Q: A tryptophan on a strand of the immunity protein Imm1, from Actinomycetes, sits amid the site where an 83-residue minibinder is modelled. These are the sequences.

Target, possibly one domain of the protein: MASIEDARRRTGYDVTEATVDDVLSALRAAEPPRPDAGVVWWLYAGRKPRTPYLVAGLRGTRGSLAWHENGEVFLPADGAGEEPADYFSLQGAHFPQPAGSEVSAEEVLLAVRELGESQTRPASVSWKPA

Starting binder: MKRSKLRKPYLNIIFLLPNEDDDTYIVVSVTVYVYVDDDDVWFYVVLPKGLSEEQREEILEQIFDIVKEIFPGYRRIRRRRRR

Computed backbone of the complex, before any changes:
């Protein structure tokens, strides 16, 4: 983990030109703070304020998905988990992901690809209100 | 007091901003610092160079929306900017 003094340098200069494949590789490479936890991100593919966004996490062979739109949250209709699952931001903050949010890691990565390519709610996922 | 609380990097937001001329994206990764002071949530971010004015405004509004959803019970959610 980086110190607070280092955070300014890192946060100010993470603008790159990349493919969706590069983004997916970076997500796969992230390491959770402990073995059974996941890492979670907030992803936008919009150009306008109030754009809906995807909360996507990876936890070993699983992951989590939640779609946020106008203050409403949608989860995968076939999502697993009777309890919230432990996910953390890259910075180590704890963001438990909701019960019913977990799908395969491959489904998470496909959803992220679709978000980037279509700039709309990923069509590979059947969404239901949380 | 309020000034004794440390700013902590809290979450990372990834923006996928399409390039019109090819199949690549401008990827903006932003770390949001958050601290809580009484009933207020303060957030702070350093935006990278190379963004247009429109991109900067879009990113700031999106960050505000996320912070509001993370801290829905707080009285005020406030931006802090230096300079």
């Amino acid at each position: 983990m980086a110190s607070i003094e280092d955070a300014r340098r890192r946060t100010g200069y993470d603008v790159t030109e990349a493919t969706v494949d590069d983004v997916l590789s970076a997500l796969r490479a992230a390491e959770p703070p402990r073995p059974d936890a996941g890492v979670v991100w907030w992803l936008y593919a919009g150009r306008k304020p109030r754009t809906p966004y995807l909360v996507a996490g990876l936890r070993g062979t699983r992951g989590s998905l939640a779609w946020h739109e106008n203050g409403e949250v949608f989860l995968p209709a076939d999502g697993a988990g009777e309890e919230p699952a432990d996910y953390f931001s890259l910075q180590g903050a704890h963001f438990p992901q909701p019960a019913g949010s977990e799908v395969s890691a491959e489904e998470v990565l496909l959803a992220v690809r679709e978000l980037g390519e279509s700039q709309t709610r990923p069509a590979s996922v059947s969404w239901k209100p949380a | 007091m309020k000034r004794s609380k440390l700013r902590k990097p809290y979450l990372n937001i990834i923006f996928l901003l399409p390039n019109e001329d090819d199949d690549t994206y401008i990827v903006v990764s932003v770390t949001v610092y958050v601290y809580v002071d009484d009933d207020d949530v303060w957030f702070y971010v350093v935006l990278p160079k190379g963004l247009s004015e429109e991109q900067r405004e879009e990113i700031l509004e999106q960050i505000f929306d996320i912070v509001k959803e993370i801290f829905p019970g707080y009285r005020r959610i406030r931006r802090r900017r230096r300079r």

How do they fit together?

A: The tryptophan is target W42. The binder's first strand pairs with the target strand carrying W42 and Y44, its second strand pairs with target D14 to A18, and its helix covers target W42, Y44 and Y53. All structures and outcomes here are computed predictions, with no binding measured.

Q: The first round mutates the binder's first strand with P9->E + N12->M. What happens?

A: It ranks lower, so the starting design remains the current lead. Binder P9 rests against target Q91, and the backbone of N12 hydrogen-bonds to it. The mutant cannot be placed with confidence, leaving no reliable new contacts to explain the drop.

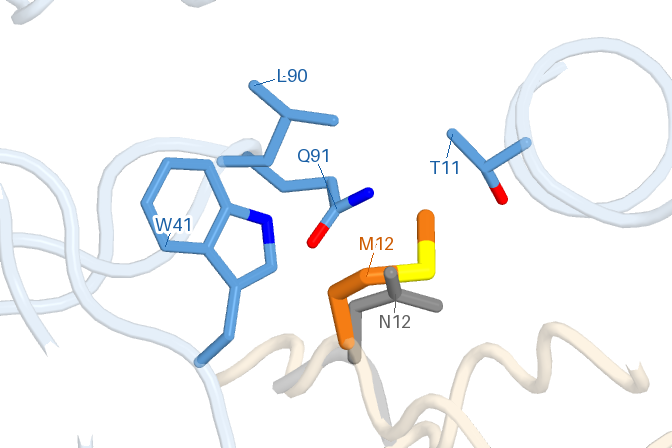
Binder N12->M near target W41, L90 and Q91, with the old side chain gray, the new one orange and target residues blue. Only one of the repeated predictions is pictured each time, with dashes for its possible hydrogen bonds; the text follows the consensus of the predictions, so the two can differ.

Q: What about L16->Y + E69->V, in the first strand and the helix?

A: Predicted affinity decreases sharply. Binder L16 lies against target V23, while E69 hydrogen-bonds to target Y53 and H68. Valine cannot make those bonds and tyrosine needs more room, but the mutant's placement is too uncertain to confirm either cause.

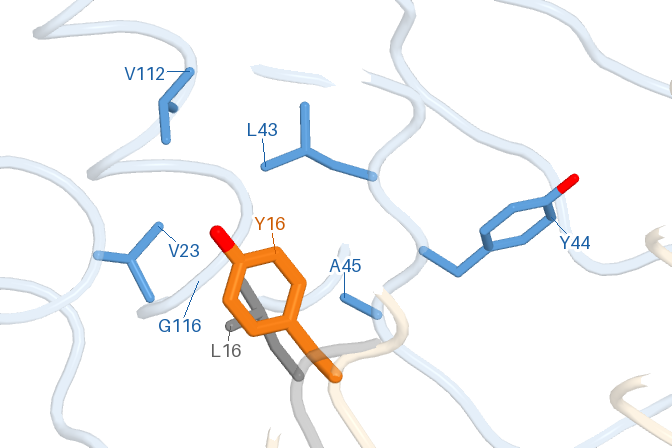
Binder L16->Y among target V23, L43, A45 and G116.

Q: And P9->D + D22->T, in the first strand and the loop after it?

A: The pair comes out ahead in the prediction and becomes the current lead. Binder D22 sits near target E17, another negative charge, so neutral threonine plausibly relieves repulsion. Position 9 leaves target Q91 to graze A93 and F95, and binder N12 gains a hydrogen bond to target L90's backbone. Either mutation could be responsible.

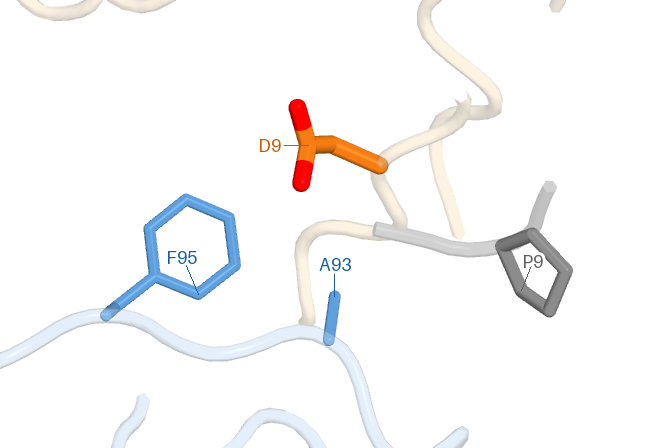
Binder P9->D beside target A93 and F95, with the old binder superimposed on the new pose.

Q: How does E61->D + E69->D, shortening two acids in the helix, fare?

A: The modelled interaction gets stronger, and both mutations are carried forward. Binder position 61 gives up its contact with target P49. D69 still lies against target Y53 and hydrogen-bonds to it, but loses the bond to H68. Shorter side chains may cost less flexibility to hold in place, though the contacts offer no clear explanation.

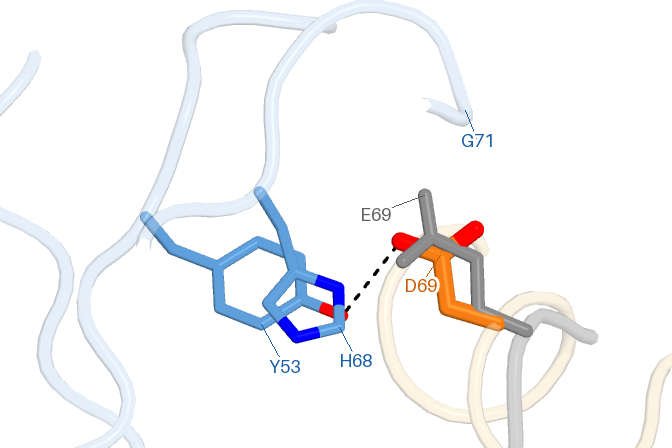
Binder E69->D beside target Y53 and H68.

Q: What does I26->E + L47->I do, in the second strand and a later loop?

A: It ranks much lower. Binder I26 rests on target E17, whereas E26 touches target V15 and forms a salt bridge with R47. Position 47 loses its faint contact with target Y13, and binder T31 no longer pairs with target G12. The salt bridge may not repay the disturbed strand pairing.

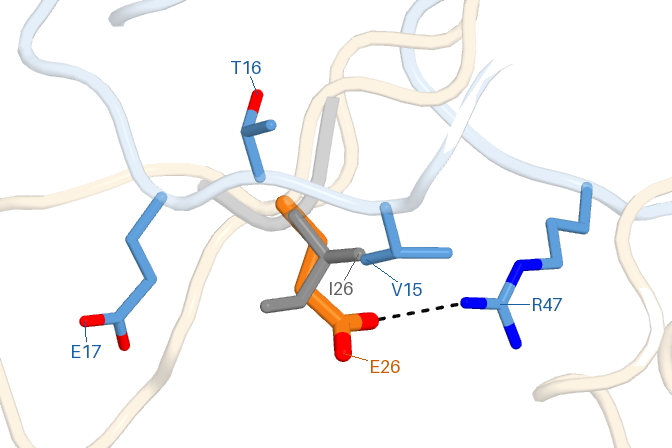
Binder I26->E near target V15, E17 and R47.

Q: Next is Y25->F + I70->V, in the second strand and the helix.

A: Predicted affinity increases, making this the current lead. Binder F25 still pairs with target A18 and nestles against V20 and G116, despite losing the hydroxyl's bond to G116's backbone. The smaller V70 keeps isoleucine's contacts with target W42 and F95. Elsewhere, binder N12 gains a hydrogen bond to target Q91, and I59 reaches target R47. Trimming may let the surfaces settle together, though neither mutation is tested alone.

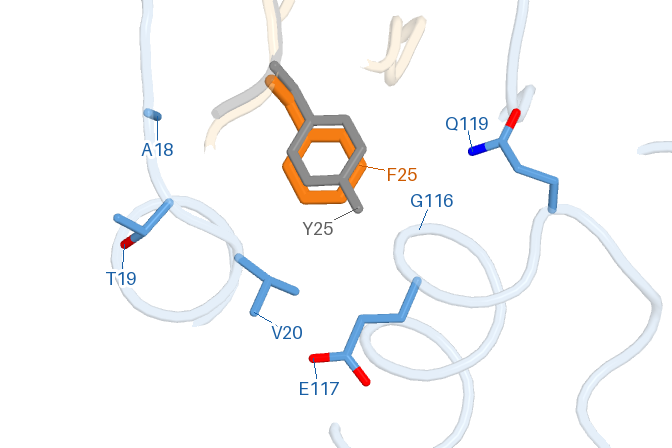
Binder Y25->F among target A18, V20, G116 and E117.

Q: What comes of I14->L + L16->Y, both in the first strand?

A: This is expected to reduce affinity greatly. Binder L14 touches target W41 and L43, as isoleucine does. Y16 reaches beyond target V23 to L43, A45 and G116, while the binder's second strand loses contacts with target G12 and E17. Both rounds containing Y16 fare badly, suggesting crowding, although each includes another mutation.

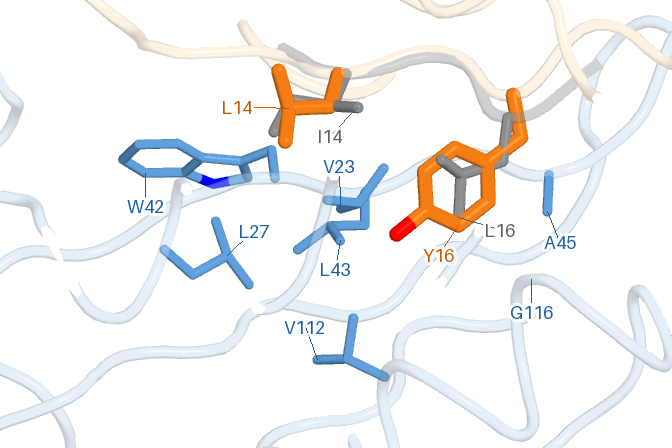
Binder I14->L + L16->Y near target V23, L43, A45 and G116.

Q: And L16->I + W42->E, the latter in the binder's own third strand?

A: The ranking is about the same, and the current lead stays. Binder I16 keeps target V23, adds G116, and hydrogen-bonds through its backbone to Q119, so a leucine-sized side chain seems to fit. Binder position 42 has no consistent target contact either way. The second strand loses the same contacts as in the previous round, so those losses alone cannot explain that drop.

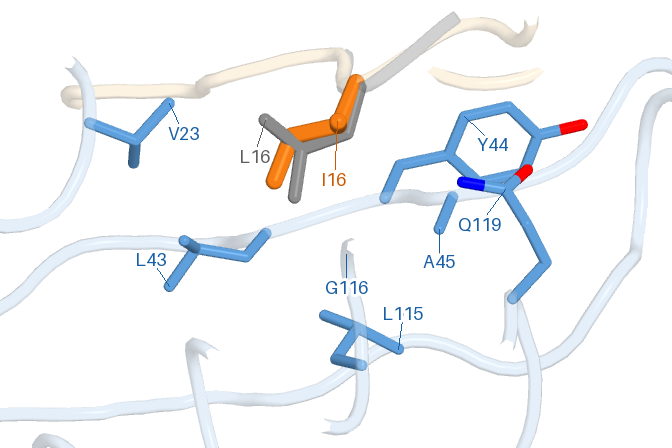
Binder L16->I near target V23, G116 and Q119.

Q: How about Y10->V + S29->D, one in each of the first two strands?

A: It falls far behind in the prediction. Binder V10 preserves tyrosine's contacts with target S89 and Q91. S29 pairs backbones with target D14, but D29 only brushes it, and neighbouring contacts with target G12 and V15 disappear. Aspartate is a poor strand former and here faces another acid, which may loosen the pairing.

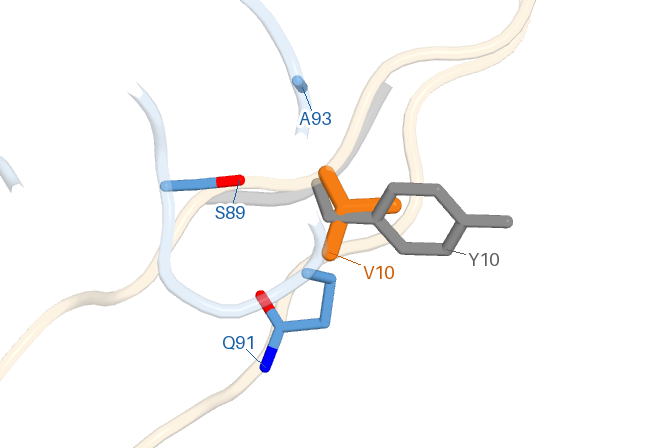
Binder Y10->V beside target S89, Q91 and A93.

Q: What is the result of L11->F + I66->N, in the first strand and the helix?

A: The modelled interaction gets much weaker. Binder F11 touches target W42 and F95, just as leucine does. I66 spans target W42, Y44 and Y53, but N66 retains only Y53. A polar amide probably covers these rings poorly, though the bulkier F11 may contribute.

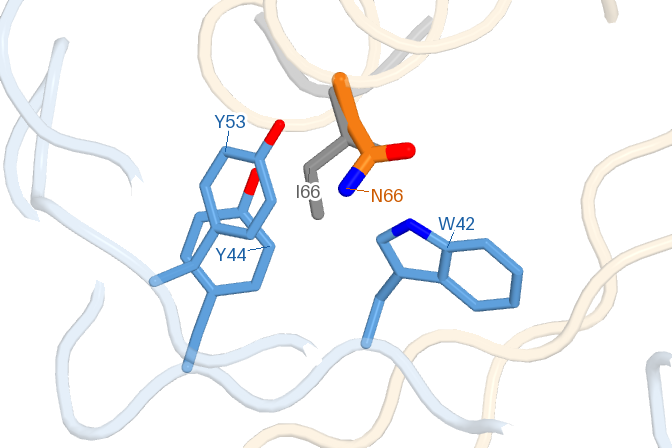
Binder I66->N facing target W42, Y44 and Y53.

Q: Within the helix, what does Q55->P + V70->Y give?

A: A large decrease in predicted affinity. Binder position 55 still touches target R47, and Y70 adds target H68 to valine's contacts with W42 and F95. The contacts show no obvious fault, but proline can disrupt a helix and tyrosine may be too bulky here.

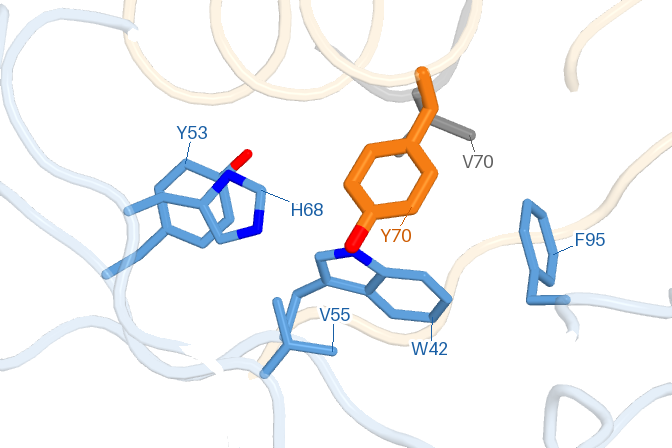
Binder V70->Y among target W42, H68 and F95.

Q: What if F25->Y + D69->E restores two starting residues?

A: The design ranks far lower. Binder Y25 hydrogen-bonds to the backbone of target G116 and E117, and E69 regains its bond to target H68. Polar groups must shed water to form such bonds, so they need not be a net gain. The result agrees with the earlier rounds that introduce F25 and D69, without separating their effects.

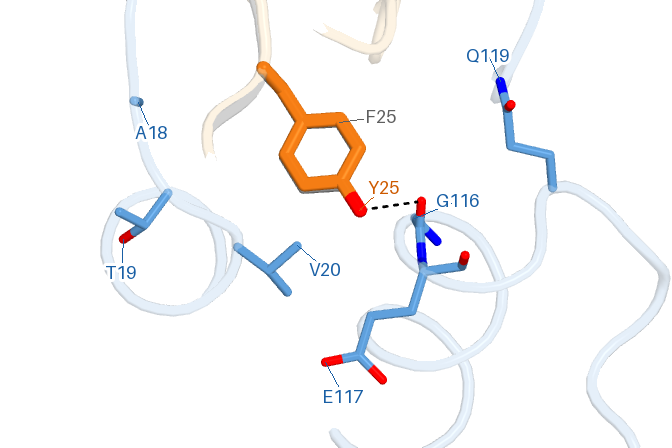
Binder F25->Y near target V20, G116 and E117.

Q: How does I14->F + L17->Y do in the first strand?

A: Predicted affinity is essentially unchanged, and neither mutation is kept. Binder F14 retains target W41 and L43 and extends to I4 and L27, suggesting room for a ring. Y17 lies against target G46 and R47, like leucine. The helix loses contacts with those same residues, perhaps offsetting any benefit.

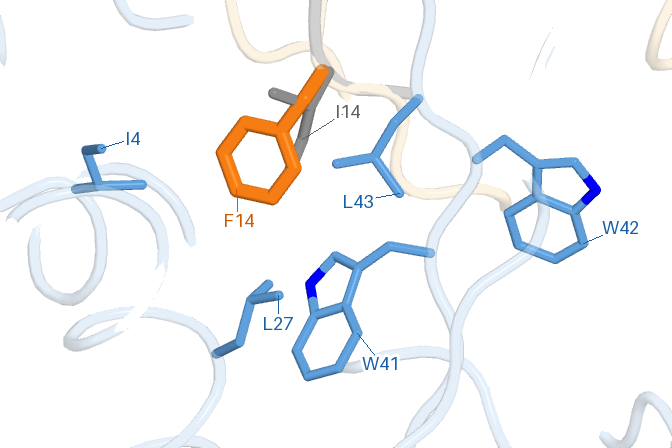
Binder I14->F among target I4, L27, W41 and L43.

Q: And D61->E + Q62->R in the helix?

A: It comes out well behind in the prediction. Binder E61 only skims target P49, where D61 has no lasting contact. Q62 hydrogen-bonds to target Y44 and the backbone of G46 and K48. R62 still bonds to that loop but loses the bond to Y44, and it brings positive charge near target R47 and K48, a plausible penalty.

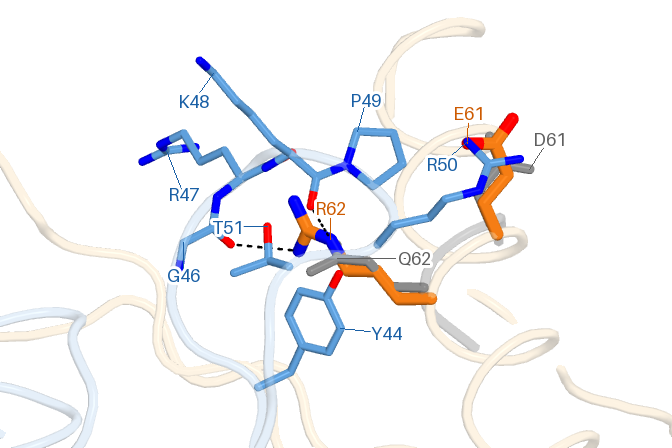
Binder D61->E + Q62->R beside target Y44 and the loop from G46 to T51.

Q: What about T22->K + L47->V, both in loops?

A: It ranks about level with the current lead, which stays. Binder K22 turns threonine's slight contact with target E17 into a salt bridge, and V47 grazes target Y13 as leucine does. A charge pair on a loop may add little when water competes for both partners.

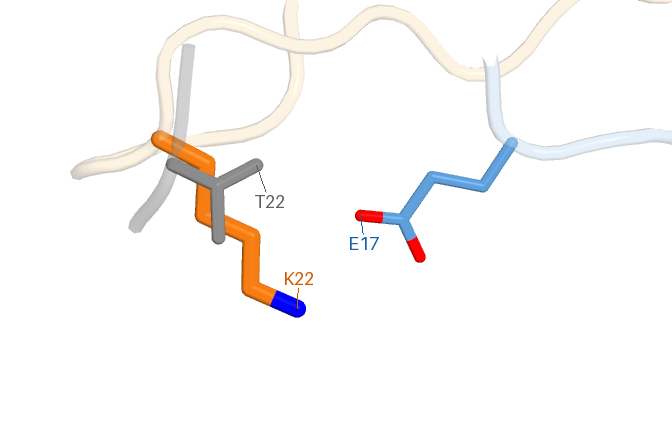
Binder T22->K beside target E17.

Q: Where does Y10->H + N12->T, in the first strand, land?

A: It is expected to reduce affinity substantially. Binder H10 keeps tyrosine's contacts with target S89 and Q91. T12 retains asparagine's bonds to target W42 and Q91 and touches W41, but loses L90, including the hydrogen bond to its backbone. Threonine may be too short, though both rounds replacing Y10 also fare badly, so the ring's identity could matter.

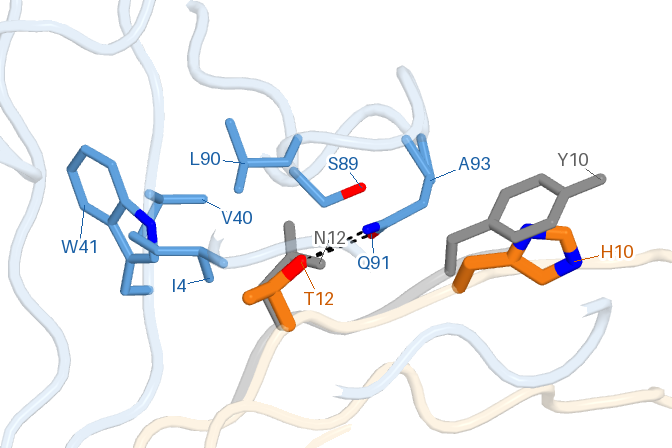
Binder Y10->H + N12->T near target W41, S89, L90 and Q91.

Q: And F25->R + Q62->Y, in the second strand and the helix?

A: The modelled interaction weakens greatly. Binder R25 bonds to the backbone of target G116 and E117 but gives up phenylalanine's nonpolar contacts with V20 and G116. Y62 keeps target Y44 and K48 and adds P49, while losing glutamine's hold on G46 and R47. Both mutations plausibly spoil a close fit.

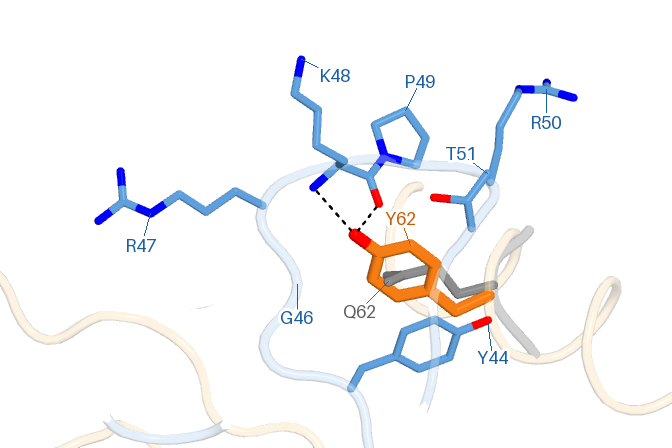
Binder Q62->Y beside target Y44, G46, R47, K48 and P49.

Q: Which design is best overall?

A: The one from the sixth round, carrying P9->D + D22->T + Y25->F + E61->D + E69->D + I70->V. It ranks far higher than the start, and its interface is predicted with confidence.

Final binder: MKRSKLRKDYLNIIFLLPNEDTDTFIVVSVTVYVYVDDDDVWFYVVLPKGLSEEQREEILDQIFDIVKDVFPGYRRIRRRRRR

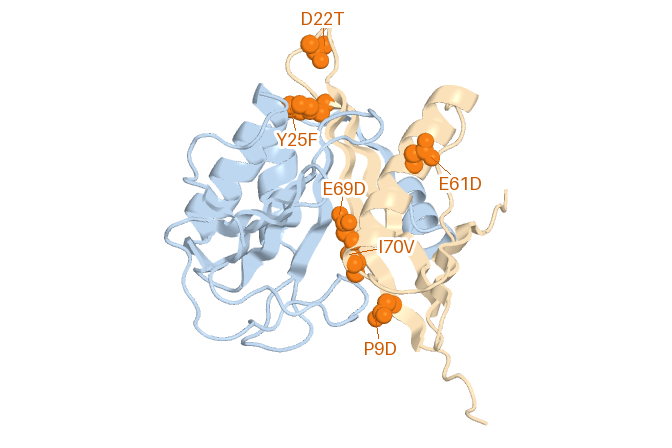
The final complex, with the target pale blue, the binder pale orange and side chains that differ from the start as orange spheres.

Q: What does this target want from a binder?

A: The predictions favor two paired strands: binder positions 12 to 16 along target W42 to Y44, and 25 to 31 along target A18 to G12. Nonpolar binder L11, I66 and V70 cover the aromatic patch around target W42. Position 14 accepts isoleucine or phenylalanine, 16 suits leucine or isoleucine, and 25 does best with phenylalanine against target V20 and G116.

The favored polar residues are neutral or short: binder N12 at target L90 and Q91, Q62 at the target's G46 to K48 loop, and D69 at target Y53. Binder position 22, near target E17, takes threonine or lysine.

The predictions disfavor designs with tyrosine at binder positions 16 or 70, acids at 26 or 29, asparagine at 66, or large replacements at 62. Because mutations come in pairs, these individual preferences are inferences. Added hydrogen bonds and salt bridges do not reliably raise predicted affinity, so preserving strand pairing and a snug nonpolar fit looks the better guide.